The target was an extracellular protein from Secundilactobacillus.

Target sequence: MNKCVTGLLATSALLGTLTLMPTHVSAATWHNGTPVTLRGKYKGRPLGKERNYSRIYIRQDSAPFYNFWSPMYHGKRSLTGSAMLGIAMDASYKKIGTHTYEINGMDKMDDVNQTMRVYKRGSKIKYTWTHSFKHRAWEYKY

Starting nanobody, numbered sequentially along the chain: DVQLVESGGGLVQPGGSLRLSCAASESIFSDQYLAWYRQGPGEQRELVAVIRPSGRTKYADSVKGRFTISRDNAKNMVYLLMSNLRPEDTAVYYCNRPIEGPWGQGTQVTVSS

Predicted structure:
């Protein structure tokens, strides 16, 4: 803690002086809620023979996400099934890059906090619970 | 593209146990949801069990306490351990990535005396 880490810090060193500095943080500050630019309803592409996709709803303070499926069975399209996979409750966020955000929230199903990483390009996003978007499908705002 | 191949199905008596396996063609499990679904005769496909990237699991009420989903990321495998099997568990079982897909061909489980 030699330089301004969190801005206004009091140091009672040998001289008893106070040093203050808001400084640009390399560790971004968490903000309440979700990023306004991300808020909306998003769905994966349901086209193709498999029709397995997700929806995610990025709200002011939460982000629930769901699995949808409607596979072919004996040459016919099955009725659509769905299930809630999880939710980020009481969200907080930080921006970690030009198009990249982290949203932390409580998953009440397991009573643990988890951090979702979200990449935005125009009206579409990818989201993941790891640090990699490899193998993640696009979710399209609607 | 990723392929998922299910195996381990078969005929088993009521009360018996069976372990299903699912092999993935490449290393993708650590950052994705993985799940087992099933479709019985004349039924719609239902979600049976899911395992999250964190390793947390969720089960359909009809199998809770009897089925256990697990995965081995090093081997690109996901498993479904089924115990205390009942005739109503008779179905084709499918391993899948709930968000990304794809579906495999499935493996038949038949519970009959």
């Amino acid at each position: 803690m030699n330089k301004c880490v969190t801005g206004l810090l009091a140091t009672s060193a040998l001289l008893g002086t106070l040093t203050l500095m808001p400084t640009h943080v390399s560790a971004a500050t968490w903000h309440n809620g979700t990023p306004v630019t991300l808020r909306g309803k998003y769905k994966g592409r349901p086209l193709g023979k498999e029709r397995n996709y997700s929806r995610i709803y990025i709200r002011q303070d939460s982000a629930p996400f769901y699995n949808f499926w409607s596979p072919m069975y004996h040459g016919k399209r099955s009725l659509t099934g769905s299930a809630m996979l999880g939710i980020a409750m009481d969200a907080s966020y930080k921006k970690i890059g030009t198009h990249t955000y982290e949203i932390n929230g409580m998953d009440k199903m397991d009573d643990v906090n988890q951090t979702m990483r979200v990449y935005k390009r125009g009206s579409k996003i990818k989201y993941t619970w790891t640090h990699s978007f490899k193998h993640r499908a696009w979710e399209y705002k609607y | 593209d990723v392929q998922l191949v299910e195996s381990g199905g078969g005929l088993v008596q009521p009360g018996g146990s069976l372990r299903l396996s699912c092999a993935a063609s490449e290393s993708i499990f650590s950052d994705q949801y993985l799940a087992w679904y099933r479709q019985g005769p004349g039924e719609q496909r239902e979600l049976v069990a899911v395992i999250r990237p964190s390793g947390r699991t969720k089960y359909a009420d009809s199998v809770k306490g009897r089925f256990t989903i697990s995965r081995d990321n090093a081997k690109n495998m996901v498993y479904l351990l089924m115990s205390n099997l009942r005739p109503e568990d008779t179905a084709v079982y499918y391993c899948n990535r709930p968000i990304e897909g794809p579906w495999g061909q499935g493996t038949q489980v038949t519970v009959s005396s």

Nothing was measured in a laboratory: the structures and the effects of the mutations are all computed predictions.

## Variant 1

Lysine in place of Ser27, glycine in place of Ser30, and aspartate in place of both Pro53 and Glu100 scored far below the starting design. In CDR3, Glu100 had formed a salt bridge with target Arg136, which the shorter aspartate only grazed. Lost reach may explain the decline, although the accompanying CDR1 and CDR2 mutations could have contributed.

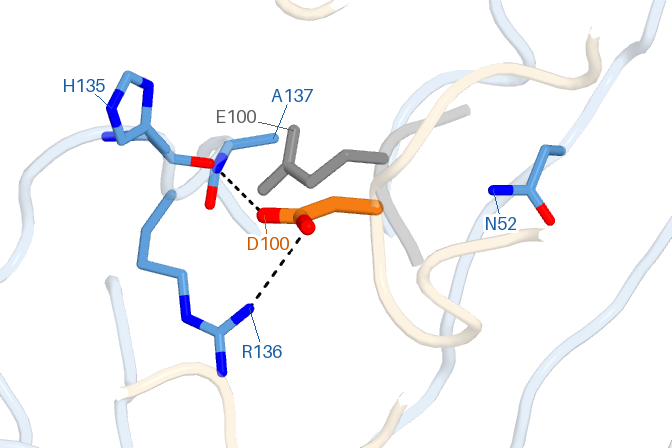
Aspartate (orange) in place of Glu100 (gray), with target Asn52, His135, Arg136 and Ala137 (blue). In every panel, a dashed line is a polar contact in that particular model; the text counts only contacts that most of the models share.

## Variant 2

Phenylalanine in place of Pro53 and asparagine in place of Pro98 were predicted to weaken binding greatly. Pro98 in CDR3 had rested against target Asn67 and Leu85, and its ring may have braced the loop. The variant could not be placed reliably, leaving its contacts unknown.

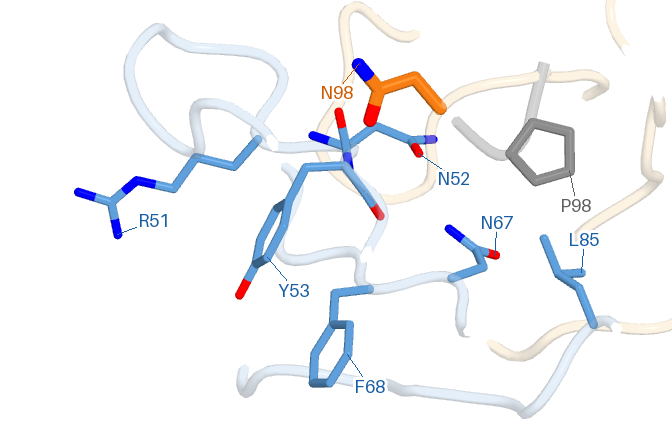
Asparagine in place of Pro98, overlaid on the earlier pose, with target Asn67 and Leu85.

## Variant 3

Histidine in place of Arg56 and phenylalanine in place of Ile99 had a positive predicted effect. In CDR3, Phe99 retained isoleucine's contacts with target Ser54 and Leu85 and added Phe65, Tyr66 and Arg136, while its backbone hydrogen-bonded to target Asn52, Tyr53 and Asn67. In CDR2, His56 gave up a salt bridge to target Asp110. The phenyl ring probably suited this partly aromatic surface, though neither mutation was tested alone. Both were carried forward.

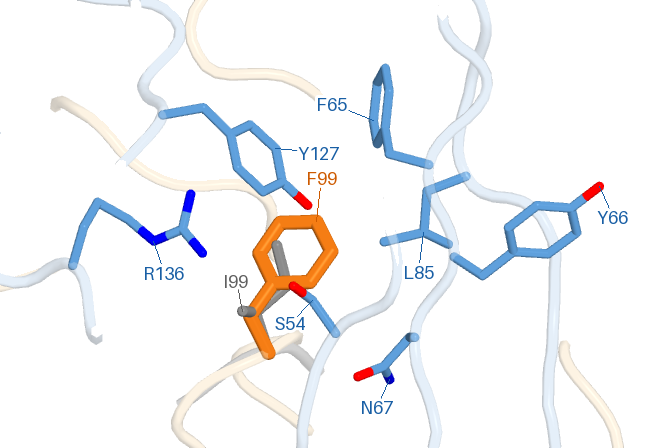
Phenylalanine in place of Ile99, with target Ser54, Phe65, Tyr66, Asn67 and Leu85.

## Variant 4

Asparagine in place of Tyr33, aspartate in place of both Asn96 and Pro98, and methionine in place of Phe99 scored far below the best design so far. CDR1 lost tyrosine's packing against target Phe65, Leu85 and Trp129, and CDR3 lost hydrogen bonds from positions 96 and 99. A new salt bridge from Asp98 to target Arg136 apparently could not compensate.

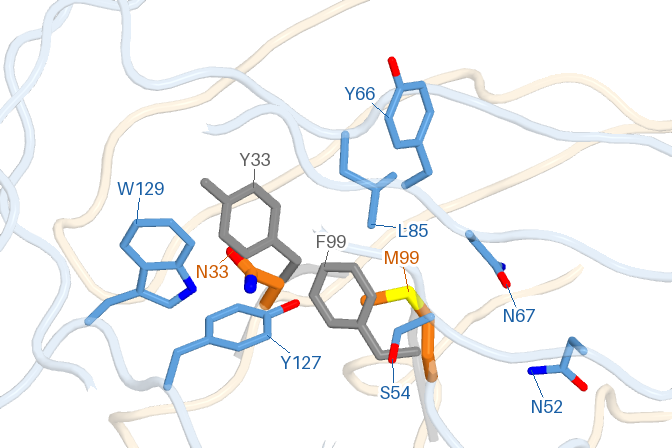
Methionine in place of Phe99 and asparagine in place of Tyr33, with target Asn67, Leu85 and Trp129.

## Variant 5

Arginine in place of Ser27 and alanine in place of Gly101 left predicted affinity about the same. Arg27 in CDR1 merely brushed target His135. Ala101 in CDR3 gained a backbone hydrogen bond to target Asn52, but binder Lys58 lost one to target Met84. Neither mutation was kept.

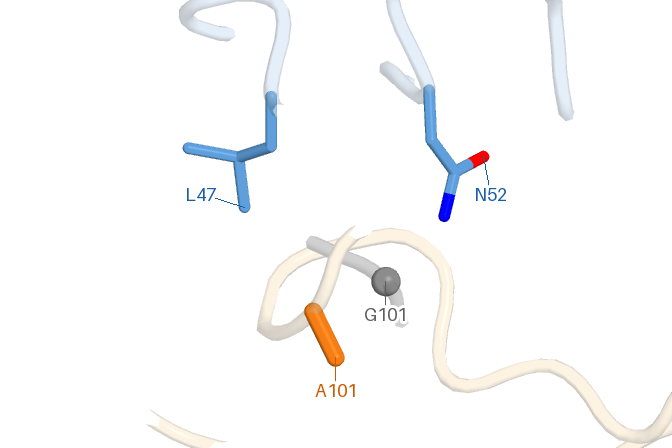
Alanine in place of Gly101, with target Leu47 and Asn52.

## Variant 6

Tyrosine in place of Glu100 was computed to be roughly neutral and was not adopted. It lost the salt bridge to target Arg136 but preserved packing against target Leu47 and Ala137 and a hydrogen bond to the latter's backbone. Reach therefore seemed more important here than negative charge.

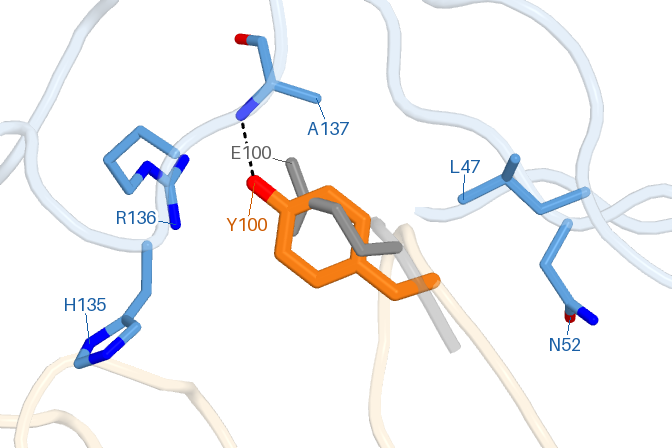
Tyrosine in place of Glu100, with target Leu47, Arg136 and Ala137.

## Variant 7

Asparagine in place of Gln32 was expected to enhance affinity and was carried forward. Both amides at this CDR1 position only skimmed target His135. Binder Pro53 gained packing against target Thr130, but the contacts offered no clear explanation.

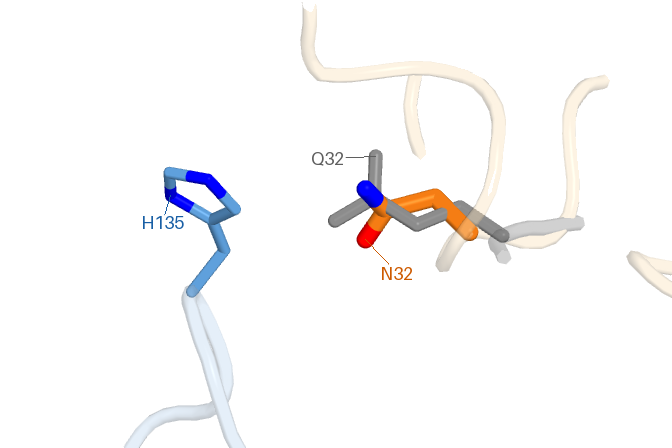
Asparagine in place of Gln32, with target His135.

## Variant 8

With asparagine in place of Arg52 and aspartate in place of Lys58, the predicted effect was strongly negative. These CDR2 residues had faced an acidic patch, where Arg52 formed salt bridges with target Asp107 and Asp110. The bridges vanished, as did the hydrogen bond from Lys58 to target Met84, and the nanobody shifted. Removing both positive charges while adding a negative one probably mismatched the patch.

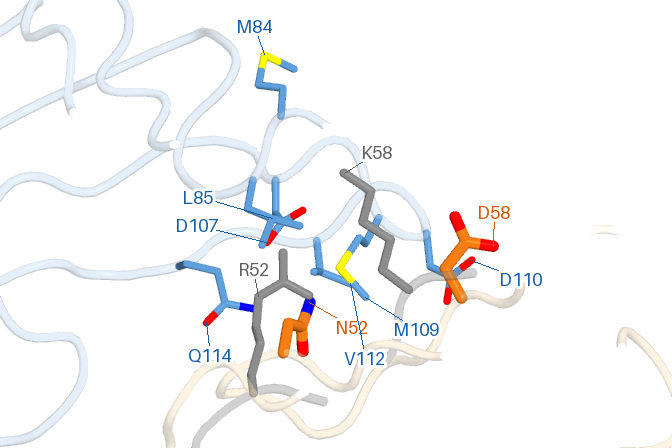
Asparagine in place of Arg52 and aspartate in place of Lys58, with target Met84, Asp107 and Asp110.

## Variant 9

Histidine in place of Ile28 and methionine in place of Arg52 were computed to be highly unfavorable. His28 in CDR1 still lay against target His135, whereas Met52 traded the salt bridges for contact with target Val112. Binder Asn96 also lost its hydrogen bond to target Asn67. These losses may have mattered, but neither mutation could be blamed individually.

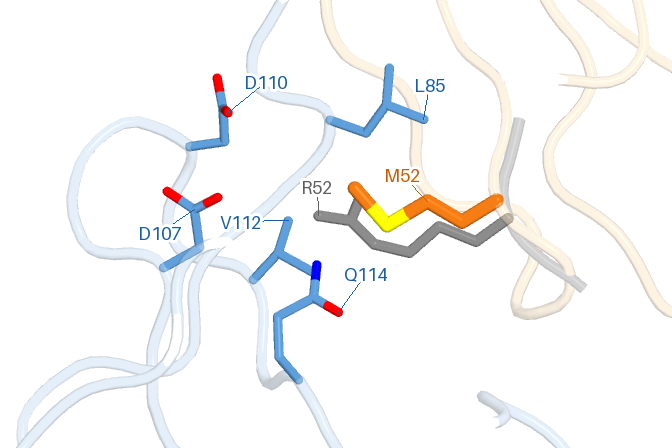
Methionine in place of Arg52, with target Asp107, Asp110 and Val112.

## Variant 10

Asparagine in place of Asp31, tyrosine in place of Arg97, valine in place of Phe99 and arginine in place of Glu100 were expected to reduce affinity sharply. Positions 31 and 97 had made little contact. The smaller Val99 lost phenylalanine's broad packing and backbone hydrogen bonds, and Arg100 put a positive charge where glutamate had paired with target Arg136. Either could have been costly.

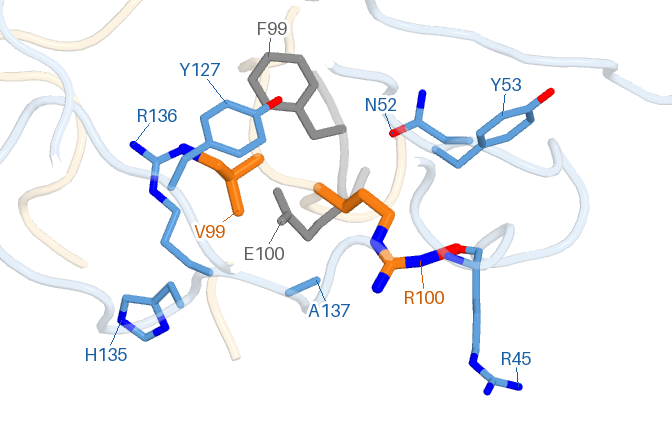
Valine in place of Phe99 and arginine in place of Glu100, with target Asn52, Tyr53 and Arg136.

## Variant 11

Serine in place of Asn32 and methionine in place of Arg97 scored below the best design so far. Both positions touched the target only lightly, before and after. The cost may have been indirect, since neighboring CDR3 residues Asn96 and Phe99 lost hydrogen bonds to target Asn52.

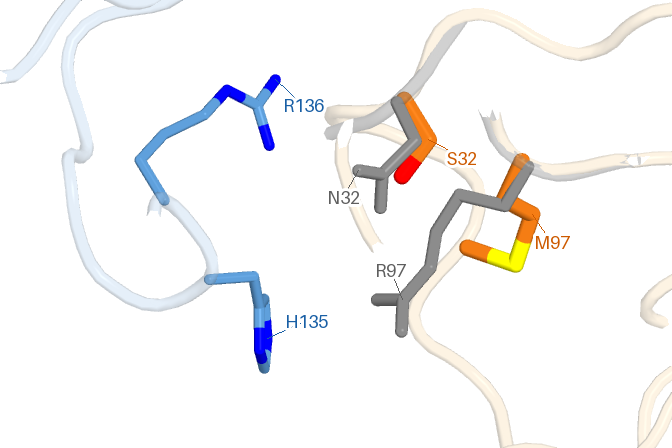
Serine in place of Asn32 and methionine in place of Arg97, with target His135 and Arg136.

## Variant 12

Glutamate in place of Asp31, lysine in place of both Tyr33 and Arg97, and isoleucine in place of Pro98 were predicted to weaken binding severely. No dependable arrangement of the complex emerged. A charge facing target Phe65, Leu85 and Trp129 was one plausible cause, and loss of proline's rigidity another.

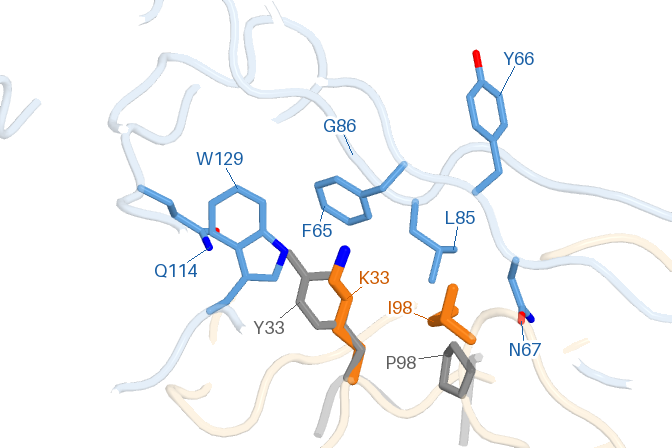
Lysine in place of Tyr33 and isoleucine in place of Pro98, overlaid on the earlier pose, with target Phe65, Asn67, Leu85 and Trp129.

## Variant 13

Asparagine in place of Asp31, tyrosine in place of Pro53, histidine in place of Asn96 and glutamine in place of Pro98 had a large negative predicted effect. Previously, Pro53 had met target Thr130, and both Asn96 and Pro98 had engaged target Asn67. The new placement was too uncertain to show which contacts survived.

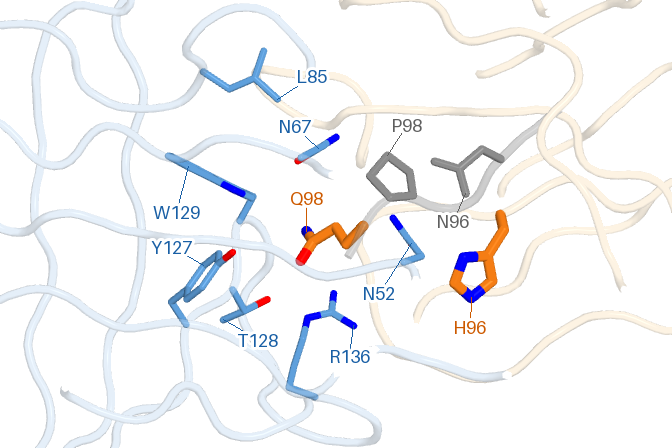
Glutamine in place of Pro98 and histidine in place of Asn96, with target Asn52, Asn67 and Leu85.

## Variant 14

Isoleucine in place of Tyr33, methionine in place of Arg52, serine in place of His56 and tyrosine in place of Glu100 scored above the best design so far, and all were kept. Ile33 maintained packing against target Leu85 and Trp129, Ser56 made little contact, and Tyr100 lay against target Leu47, Arg136 and Ala137. Binder Asp31 and Asn32 gained hydrogen bonds to target Arg136.

Met52 again gave up the salt bridges but, unlike in variant 9, settled against target Phe65 and Trp129. The smaller residue at position 33 may have opened this hydrophobic surface to it, although no single mutation could be credited.

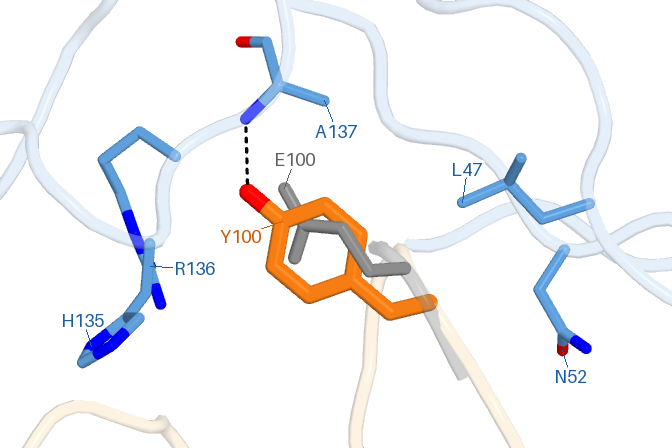
Tyrosine in place of Glu100, with target Leu47, Arg136 and Ala137.

## Variant 15

Glutamate in place of Asp31, arginine in place of Ile33, aspartate in place of Ser56 and leucine in place of Phe99 were computed to be very unfavorable. The complex could not be modelled with confidence. Judging from the earlier contacts, possible causes were a charge on the hydrophobic patch, an acid near target Asp110 and the missing phenyl ring.

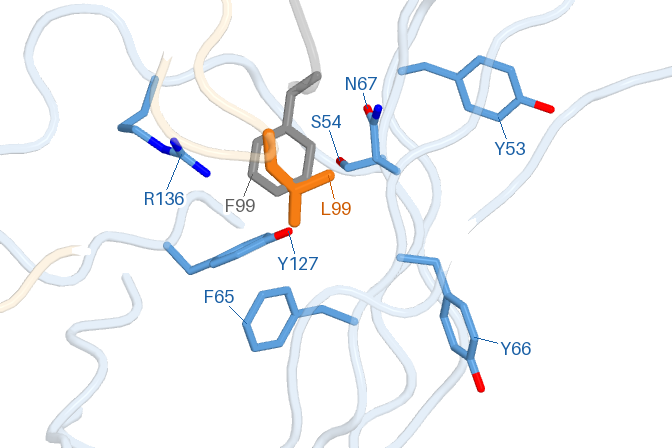
Leucine in place of Phe99, with target Tyr53, Ser54, Tyr66 and Asn67.

## What the predictions favored

Variant 14 was the best overall, scoring far above the start with a confidently predicted interface. It carried the new residues Asn32, Ile33, Met52, Ser56, Phe99 and Tyr100.

Final sequence: DVQLVESGGGLVQPGGSLRLSCAASESIFSDNILAWYRQGPGEQRELVAVIMPSGSTKYADSVKGRFTISRDNAKNMVYLLMSNLRPEDTAVYYCNRPFYGPWGQGTQVTVSS

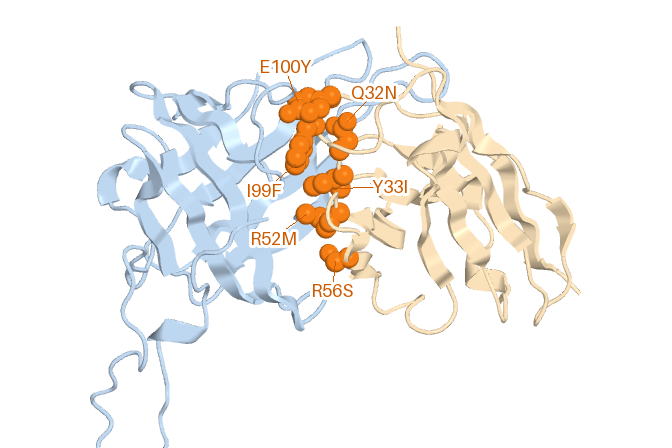
The final complex, with the target pale blue, the binder pale orange and mutated side chains as orange spheres.

The predictions favored a CDR3 with Asn96, Pro98 and aromatic Phe99 gathered around target Asn67 and Leu85, followed by glutamate or tyrosine at position 100 to reach target Ala137. They also favored asparagine at 32, tyrosine or isoleucine at 33 against target Leu85 and Trp129, and lysine at 58 beside the acidic patch. Position 52 depended on context: arginine paired with the target's aspartates, while methionine met its aromatic residues when accompanied by Ile33, Ser56 and Tyr100. The binder's framework residues Tyr37, Leu47 and Trp103, never varied, completed the interface.

The changes to avoid, all inferred from combined mutations, were replacing Pro98, putting a nonaromatic residue at 99, placing a small polar or charged residue at 33, and bringing negative charge toward target Asp107 and Asp110.